A cysteine, the first in a Cys-Gly-Pro-Cys motif, sat in a loop at this binding site on a glutaredoxin domain-containing protein from Planococcus antarcticus. The binder was an antibody Fv with a heavy chain (HC) and a light chain (LC). All structures and binding changes here were predicted by computer, not measured in the lab.

The target sequence: MKISVYTQTGCGPCKLFKMWLRVEEILYEEKNISENKDYLEEFLAFKAKGVPFTLIEEEGHQTQYVGATSTLKNELRRRKEAKQPKL

The starting binder: VH: EVQLVESGGGLVQPGGSLRLSCAASGFDYEVSFSHWVRQAPGKGLEWIGEIDPDEGKTNVHEKFKDRFTISVDKAKNSAYLQMNSLRAEDTAVYYCTRNYWGFDTPEESEVWGQGTLVTVSS VL: DIQLTQSPSSLSASVGDRVTITCRASESIYGDISGYLQWYQQKPGKAPKLLIYAASSLQSGVPSRFSGSGSGTDFTLTISSLQPEDFATYYCQQSFLLSTFGQGTKLEIK

The two are predicted to dock like this:
């Protein structure tokens, strides 16, 4: 499972979501569109309405989320638990 | 409750320098970006730049980059605007603000100071 | 930079009137900036107050007579029934990559 989060500098919701991801120990790649023209071009191609914008890629399937919604957070927790079988 | 208090404004001669301070009090654990915005008398709002208080990363509008620097002192819970080579057109009220300018702005995150006046005059 | 142009620059209206203020962004290459567009109210001697974020979302504590609409590069603030306390200057603001403000619209109540 590969998680990419598109962000920009000055985005408070992006900052809060990154903090949440760290607390939940969810691995992700940050793609800051303010700092990298290639990330900006990728982001614009999705026609997403805002940041943070999250891309989840798993088993050849891609799912997109706009914003750090409770739906996204619940889905990330569910996928994390599915990858951490009972010990 | 978070409050912001600007200070350091006053009268300064052209070519002079001035450092504005933005002290935060009533700090909550959720940290947003600190921004500086100015307003010349009778004119509109103009964004100067921003800083992440935790990471120290800055973004200053190209118009100001060569003269203005934004910094933070986490121990004093304060942000600063260093202004150099001041000109008459820099006369304005300077606001600091703490907000979440982005797609989902949290309800209780936006705070503005009351502003500090900078007058650049001979 | 995305430049924001507001119309009109000033207007006068009566209590109870419907008021519309527009904001147009200069850059269309970034597509729809509605997710980054805010409206502010500023009264004389006071700091600005957030009314609308993301083009159409009403900030908590703001009266429902305020509404925002638009997409792409064209946005509108509407006050459905003007009240005496709505005398102020209104600014649109965008936060994509960096921030800019419109030049403002002064609303006088007669």
């Amino acid at each position: 499972m590969k998680i990419s989060v598109y962000t920009q500098t000055g985005c408070g919701p992006c900052k809060l979501f990154k903090m949440w991801l760290r607390v939940e120990e969810i691995l992700y790649e940050e793609k800051n569109i303010s700092e990298n023209k290639d990330y900006l071009e990728e982001f614009l191609a999705f026609k997403a309405k805002g940041v943070p914008f999250t891309l989840i890629e798993e088993e050849g399937h891609q799912t997109q989320y706009v914003g750090a919604t409770s739906t996204l957070k619940n889905e990330l927790r569910r996928r994390k638990e599915a990858k951490q079988p009972k010990l | 409750e978070v409050q912001l208090v600007e200070s350091g404004g006053g009268l300064v001669q052209p070519g002079g320098s001035l450092r504005l301070s933005c002290a935060a009090s009533g700090f909550d654990y959720e940290v947003s970006f600190s921004h500086w915005v100015r307003q010349a008398p009778g004119k509109g709002l103009e964004w100067i730049g921003e800083i992440d208080p935790d990471e120290g990363k800055t973004n200053v509008h190209e118009k100001f980059k060569d003269r203005f620097t934004i910094s933070v002192d986490k121990a004093k819970n304060s942000a600063y605007l260093q202004m150099n080579s001041l000109r008459a057109e820099d006369t304005a009220v300077y606001y600091c603000t703490r907000n979440y300018w982005g797609f989902d702005t949290p309800e209780e995150s936006e705070v503005w100071g009351q502003g500090t006046l900078v007058t650049v005059s001979s | 930079d995305i430049q924001l142009t507001q119309s009109p620059s000033s207007l006068s209206a009566s209590v109870g009137d419907r008021v519309t203020i527009t904001c147009r962004a200069s850059e269309s290459i970034y597509g729809d900036i509605s997710g980054y567009l805010q409206w502010y109210q500023q009264k004389p001697g006071k700091a600005p107050k957030l009314l609308i974020y993301a083009a159409s979302s009403l900030q908590s504590g703001v009266p429902s007579r305020f509404s925002g609409s638009g997409s792409g590069t064209d946005f509108t603030l509407t006050i459905s029934s003007l009240q005496p306390e709505d005398f102020a200057t209104y600014y649109c603001q965008q936060s994509f990559l960096l921030s800019t403000f419109g030049q403002g619209t002064k609303l006088e109540i007669k």

Numbering runs sequentially along each chain. Binder residues carry HC or LC, and unlabelled residues are the target's.

At the start, HC Phe33 lay against Thr9, Gly10 and Cys11. HC Asp52 and HC Asp54 formed salt bridges with Lys15, as HC Lys57 did with Glu35. LC Phe96 and LC Leu97 covered Ile33, Leu40 and Phe43 between them. Each mutant was built on, and compared with, the best design so far, called the reference.

Per the model, HC S109F in CDR-H3 probably boosted affinity, and the mutant became the reference. Neither serine nor phenylalanine kept steady contact with the target, but HC Trp101 now settled against Gly12 and Pro13. The larger side chain may have helped indirectly by shaping the loop.

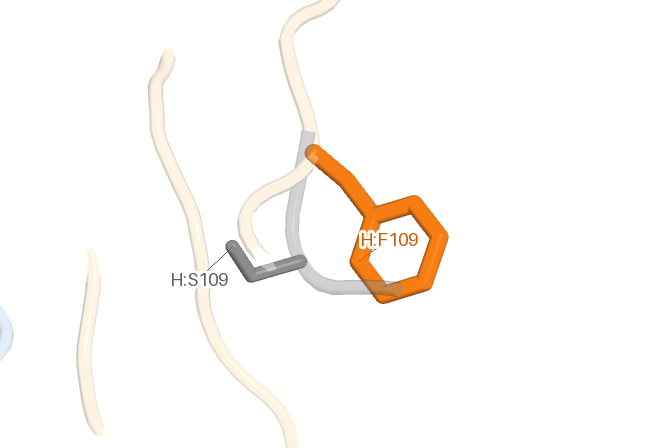
HC S109F, with no target residue near enough to draw; close-ups show the old side chain in gray, the new in orange and target residues in blue. Each close-up shows one of several predicted models, with close polar atoms joined by dashes; the text counts only contacts that most of the models share.

After LC G31F in CDR-L1 and LC L98Y in CDR-L3, the binder was predicted to bind tighter, and both swaps were kept. Glycine had made no lasting contact, whereas LC Phe31 reached Phe43, Leu44 and Lys49. An aromatic ring suits two hydrophobic side chains and a lysine's hydrocarbon stem. LC position 98 stayed off the target, making the ring the likelier contributor, though this pair could not separate them.

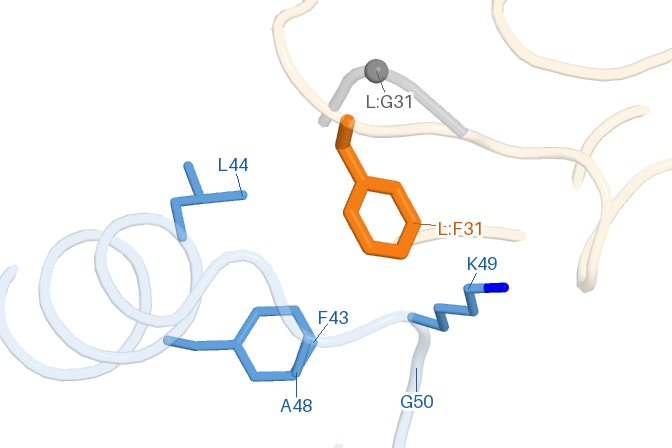
LC G31F beside Phe43, Leu44, Ala48, Lys49 and Gly50.

With HC D28E in CDR-H1 and LC I33L in CDR-L1, predicted affinity improved over the reference, and both were carried forward. Neither position held the target before or after these conservative swaps. HC Lys57 gained packing on Thr9 while HC Asp54 lost its packing on Lys15, which does little to explain the gain.

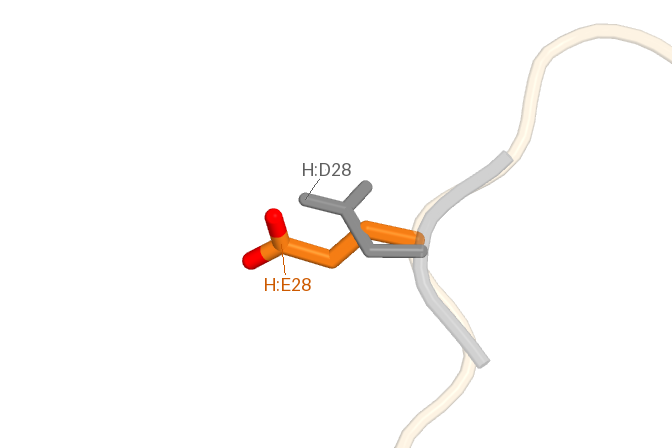
HC D28E, with no target residue close enough to show.

The model suggested that LC Y36F in CDR-L1 left affinity about the same, so the reference stayed. Tyrosine had rested on Gly50 and hydrogen-bonded to the Val51 backbone. Phenylalanine, lacking the hydroxyl, lost that bond but packed against Phe43, Gly50 and Val51, while LC Gly35 gained a backbone hydrogen bond with Lys49. These gains may have offset the loss.

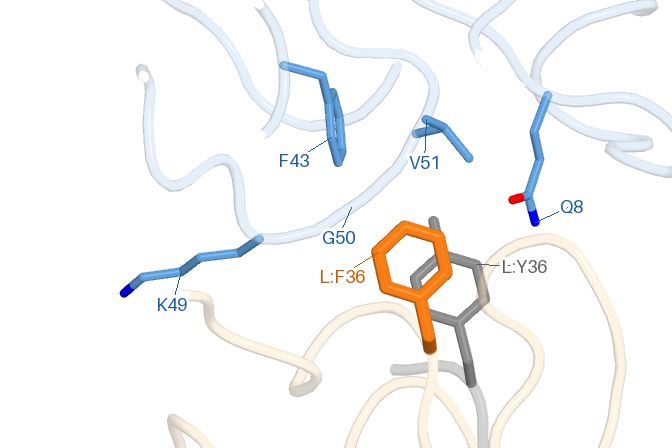
LC Y36F among Gln8, Phe43, Lys49, Gly50 and Val51.

After HC F103M in CDR-H3 and LC F96L in CDR-L3, the binder was expected to bind far more loosely, and both were dropped. HC Phe103 had been lying on Leu16 and Met19, but methionine found no stable hold. LC Phe96 had covered Ile33, Leu40 and Phe43, while leucine only grazed Gln8 and Ile33. LC Phe31 also came off Phe43 and Lys49. Both replacements were hydrophobic, so the rings' broad shape may have mattered, though the cost cannot be divided between them.

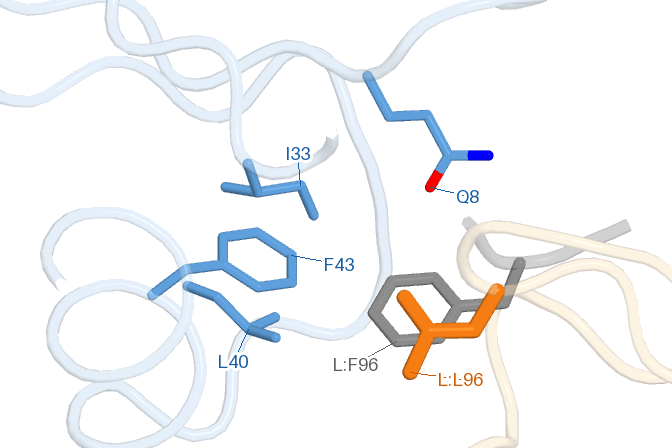
LC F96L with Gln8, Ile33, Leu40 and Phe43.

Predicted affinity diminished with HC F103W and LC F31S, leaving the reference in place. Tryptophan kept Met19 but lost Leu16, and the small, polar serine gave up Phe43, Leu44 and Lys49. Neighbouring LC Tyr30 now packed on Phe43 and hydrogen-bonded to the backbones of Ala48 and Gly50, perhaps partly replacing the missing ring.

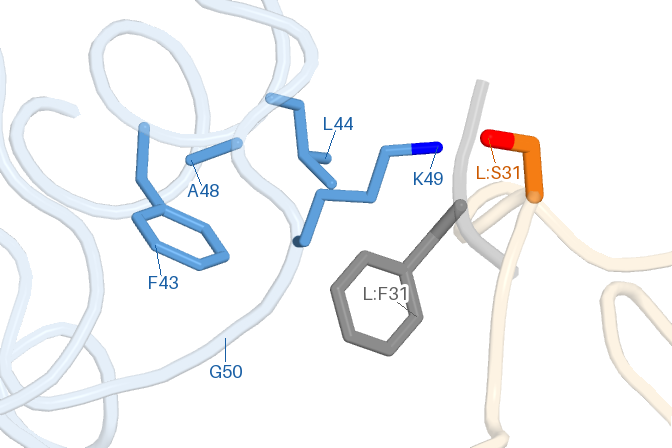
LC F31S near Phe43, Leu44, Ala48, Lys49 and Gly50.

Per the model, LC Y30V in CDR-L1 with LC L97T in CDR-L3 probably lowered affinity sharply, and the pair was discarded. LC position 30 merely traded a glancing contact with Leu44 for one with Lys49. LC Leu97, however, had packed on Ile33 and Leu40, its backbone hydrogen-bonded to Gln8. The shorter, more polar threonine only brushed Gln8, Thr9 and Gly10, and the whole binder shifted. Losing that hydrophobic anchor seems the likelier cause.

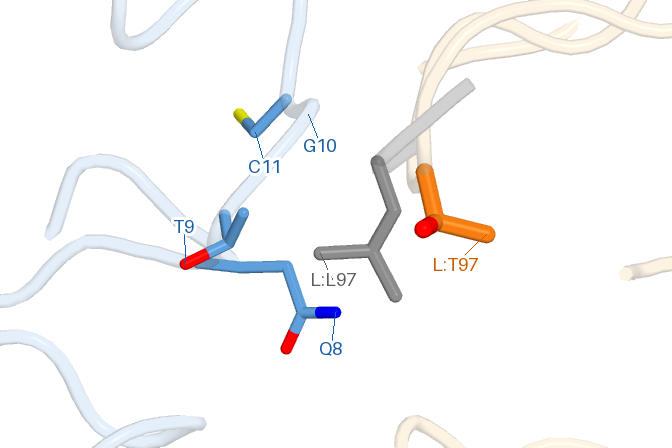
LC L97T by Gln8, Thr9, Gly10 and Cys11, with the old binder superposed on the new pose.

After HC P53I in CDR-H2, the binder was predicted to bind as before, and the reference was unchanged. Neither residue engaged the target. The Lys15 salt bridge passed from HC Asp54 to HC Glu55, and HC Glu30 gained Leu16 as HC Phe33 lost Gly12, apparently an even exchange.

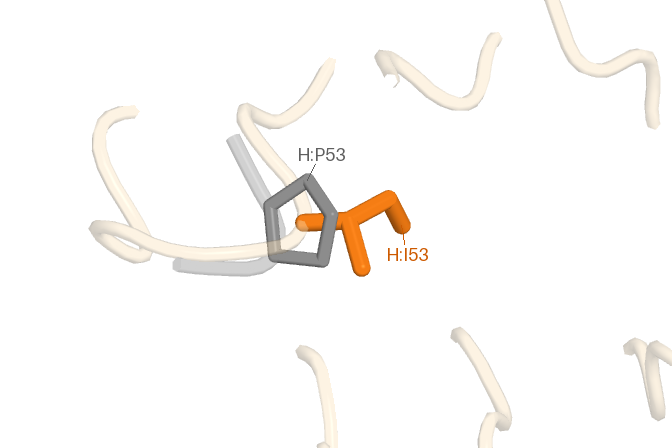
HC P53I, with no target residue within drawing range.

With HC W101G in CDR-H3 and LC Y30Q, predicted affinity was retained, and neither swap was adopted. Tryptophan had covered Gly12 and Pro13, whereas glycine scarcely met Gly12. Glutamine lost the tyrosine's faint touch on Leu44, and HC Glu55 gained a salt bridge with Lys18. Either the tryptophan contributed little despite its size, or the other changes compensated.

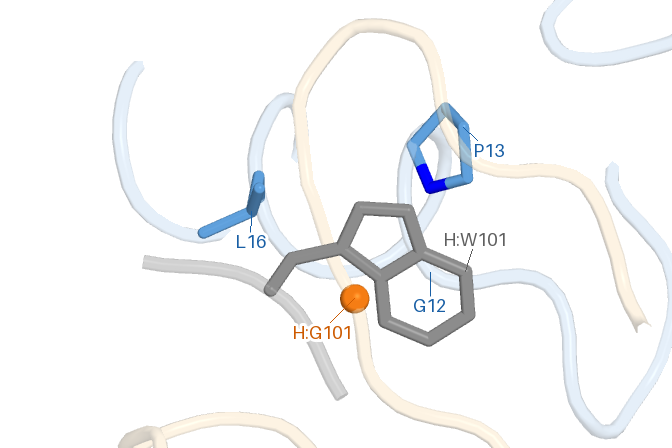
HC W101G next to Gly12, Pro13 and Leu16.

The model indicated that HC P53I together with LC Y30G probably boosted affinity, making this mutant the reference. Neither new residue held the target, and only the tyrosine's marginal contact with Leu44 was given up at these positions. HC Asp52 gained packing on Lys15 and HC Glu55 a salt bridge to it, while HC Phe33 lost Gly12. Since HC P53I alone had been neutral, the gain points to the glycine or the combination. Added flexibility may have helped CDR-L1 seat LC Phe31.

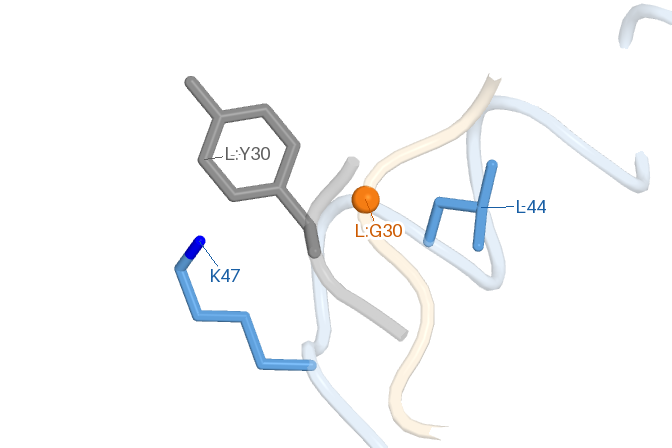
LC Y30G near Leu44 and Lys47.

After LC F31L and LC L97W, the binder was expected to bind much more loosely, and neither was kept. Leucine at LC position 31 held Leu44 but lost Phe43 and Lys49. Tryptophan at LC position 97 lay on Ser34, giving up Ile33, Leu40 and the backbone bond to Gln8, and LC Tyr36 lost its bond to Val51. One side chain was plausibly too small for its place and the other too bulky.

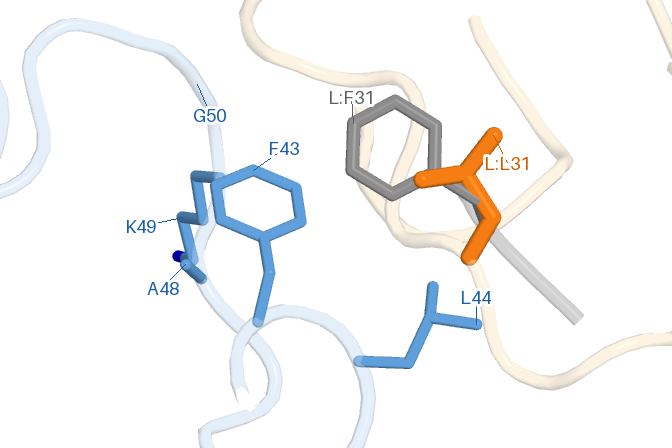
LC F31L alongside Phe43, Leu44, Ala48, Lys49 and Gly50.

Predicted affinity fell steeply with LC I29P and LC F31W, both in CDR-L1, so the reference stood. Proline lost the isoleucine's light touch on Leu44. Tryptophan, though aromatic, retained only Leu44 of the phenylalanine's partners. The larger ring may have fitted poorly, or the rigid proline may have bent the loop.

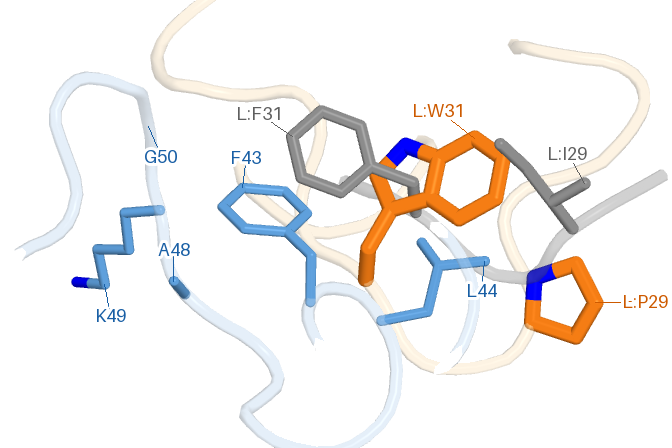
LC F31W and LC I29P with Phe43, Leu44, Ala48, Lys49 and Gly50.

Per the model, HC F33W in CDR-H1 with LC F31R probably lowered affinity greatly, and both were set aside. HC Phe33 had sat on Gly10, Cys11 and Lys15, while tryptophan met Thr9 and Gly10 instead. Arginine kept Leu44 but lost Phe43 and Lys49, where a positive charge would be an awkward neighbour. Either swap could have contributed.

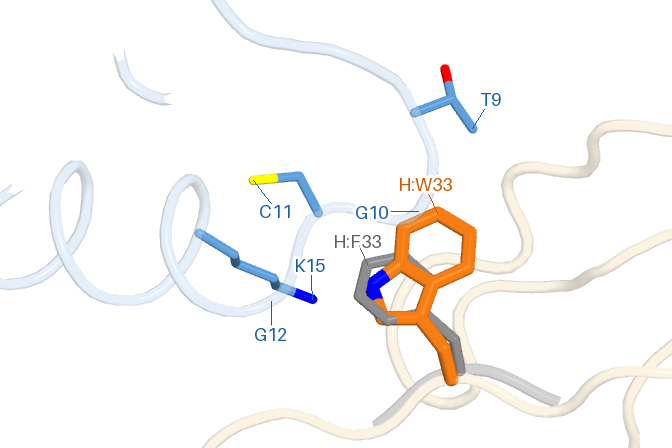
HC F33W against Thr9, Gly10, Cys11, Gly12 and Lys15.

After HC N59H in CDR-H2 and LC F96M, the binder was predicted to bind far more weakly, and the reference remained. Histidine lost the asparagine's contact with Thr9. Methionine kept Phe43 and made a backbone hydrogen bond to Gln8, but left Ile33 and Leu40. As in the LC F96L mutant, LC Phe31 slipped off Phe43 and Lys49, hinting that LC Phe96 helped position it.

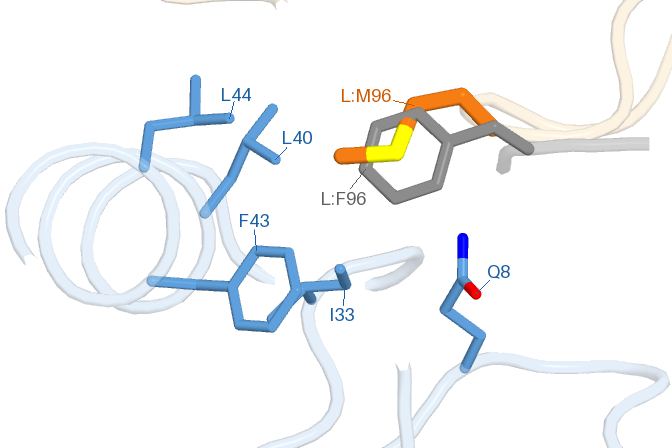
LC F96M amid Gln8, Ile33, Leu40, Phe43 and Leu44.

With LC F31V alone, predicted affinity dropped far below the reference, and the swap was rejected. The short, branched valine reached Leu44 but neither Phe43 nor Lys49. Across the interface, HC Lys57 lost its packing on Glu35 and HC Asn59 left Thr9. This single swap isolated LC position 31, suggesting that hydrophobicity was not enough without phenylalanine's reach and shape.

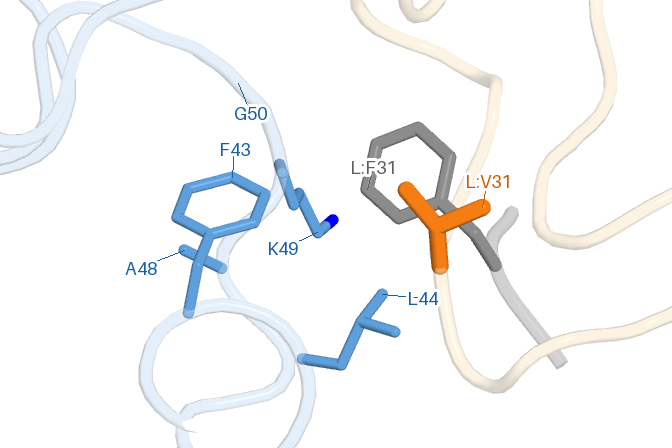
LC F31V facing Phe43, Leu44, Ala48, Lys49 and Gly50.

The best design overall carried HC D28E, P53I and S109F with LC Y30G, G31F, I33L and L98Y. It was predicted to bind far better than the start, with a confidently modelled interface.

Its sequence: VH: EVQLVESGGGLVQPGGSLRLSCAASGFEYEVSFSHWVRQAPGKGLEWIGEIDIDEGKTNVHEKFKDRFTISVDKAKNSAYLQMNSLRAEDTAVYYCTRNYWGFDTPEEFEVWGQGTLVTVSS VL: DIQLTQSPSSLSASVGDRVTITCRASESIGFDLSGYLQWYQQKPGKAPKLLIYAASSLQSGVPSRFSGSGSGTDFTLTISSLQPEDFATYYCQQSFLYSTFGQGTKLEIK

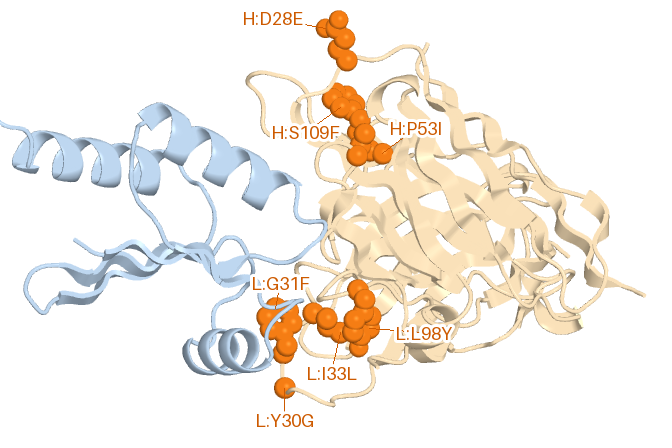
The final complex, with the target in pale blue, the binder in pale orange and side chains that differ from the start as orange spheres.

For this target, the predictions favor close-fitting hydrophobic side chains on the patch around Phe43. The clearest case is phenylalanine at LC position 31, spanning Phe43, Leu44 and Lys49. Paired swaps also support LC Phe96 on Ile33, Leu40 and Phe43, and LC Leu97 on Ile33 and Leu40 with its backbone bonded to Gln8. LC position 36 accepts tyrosine or phenylalanine against Gly50. On the heavy chain, the favored design keeps HC Phe33 over Cys11, acidic HC Asp52 and HC Glu55 at Lys15, and basic HC Lys57 at Glu35, although none was tested alone.

The predictions leave more freedom at HC positions 53 and 101, and favor glycine at LC position 30 when paired with HC Ile53. They argue against shrinking, enlarging or adding polarity to LC Phe31, LC Phe96 and LC Leu97, since every mutant that replaced one of them was predicted to bind more weakly.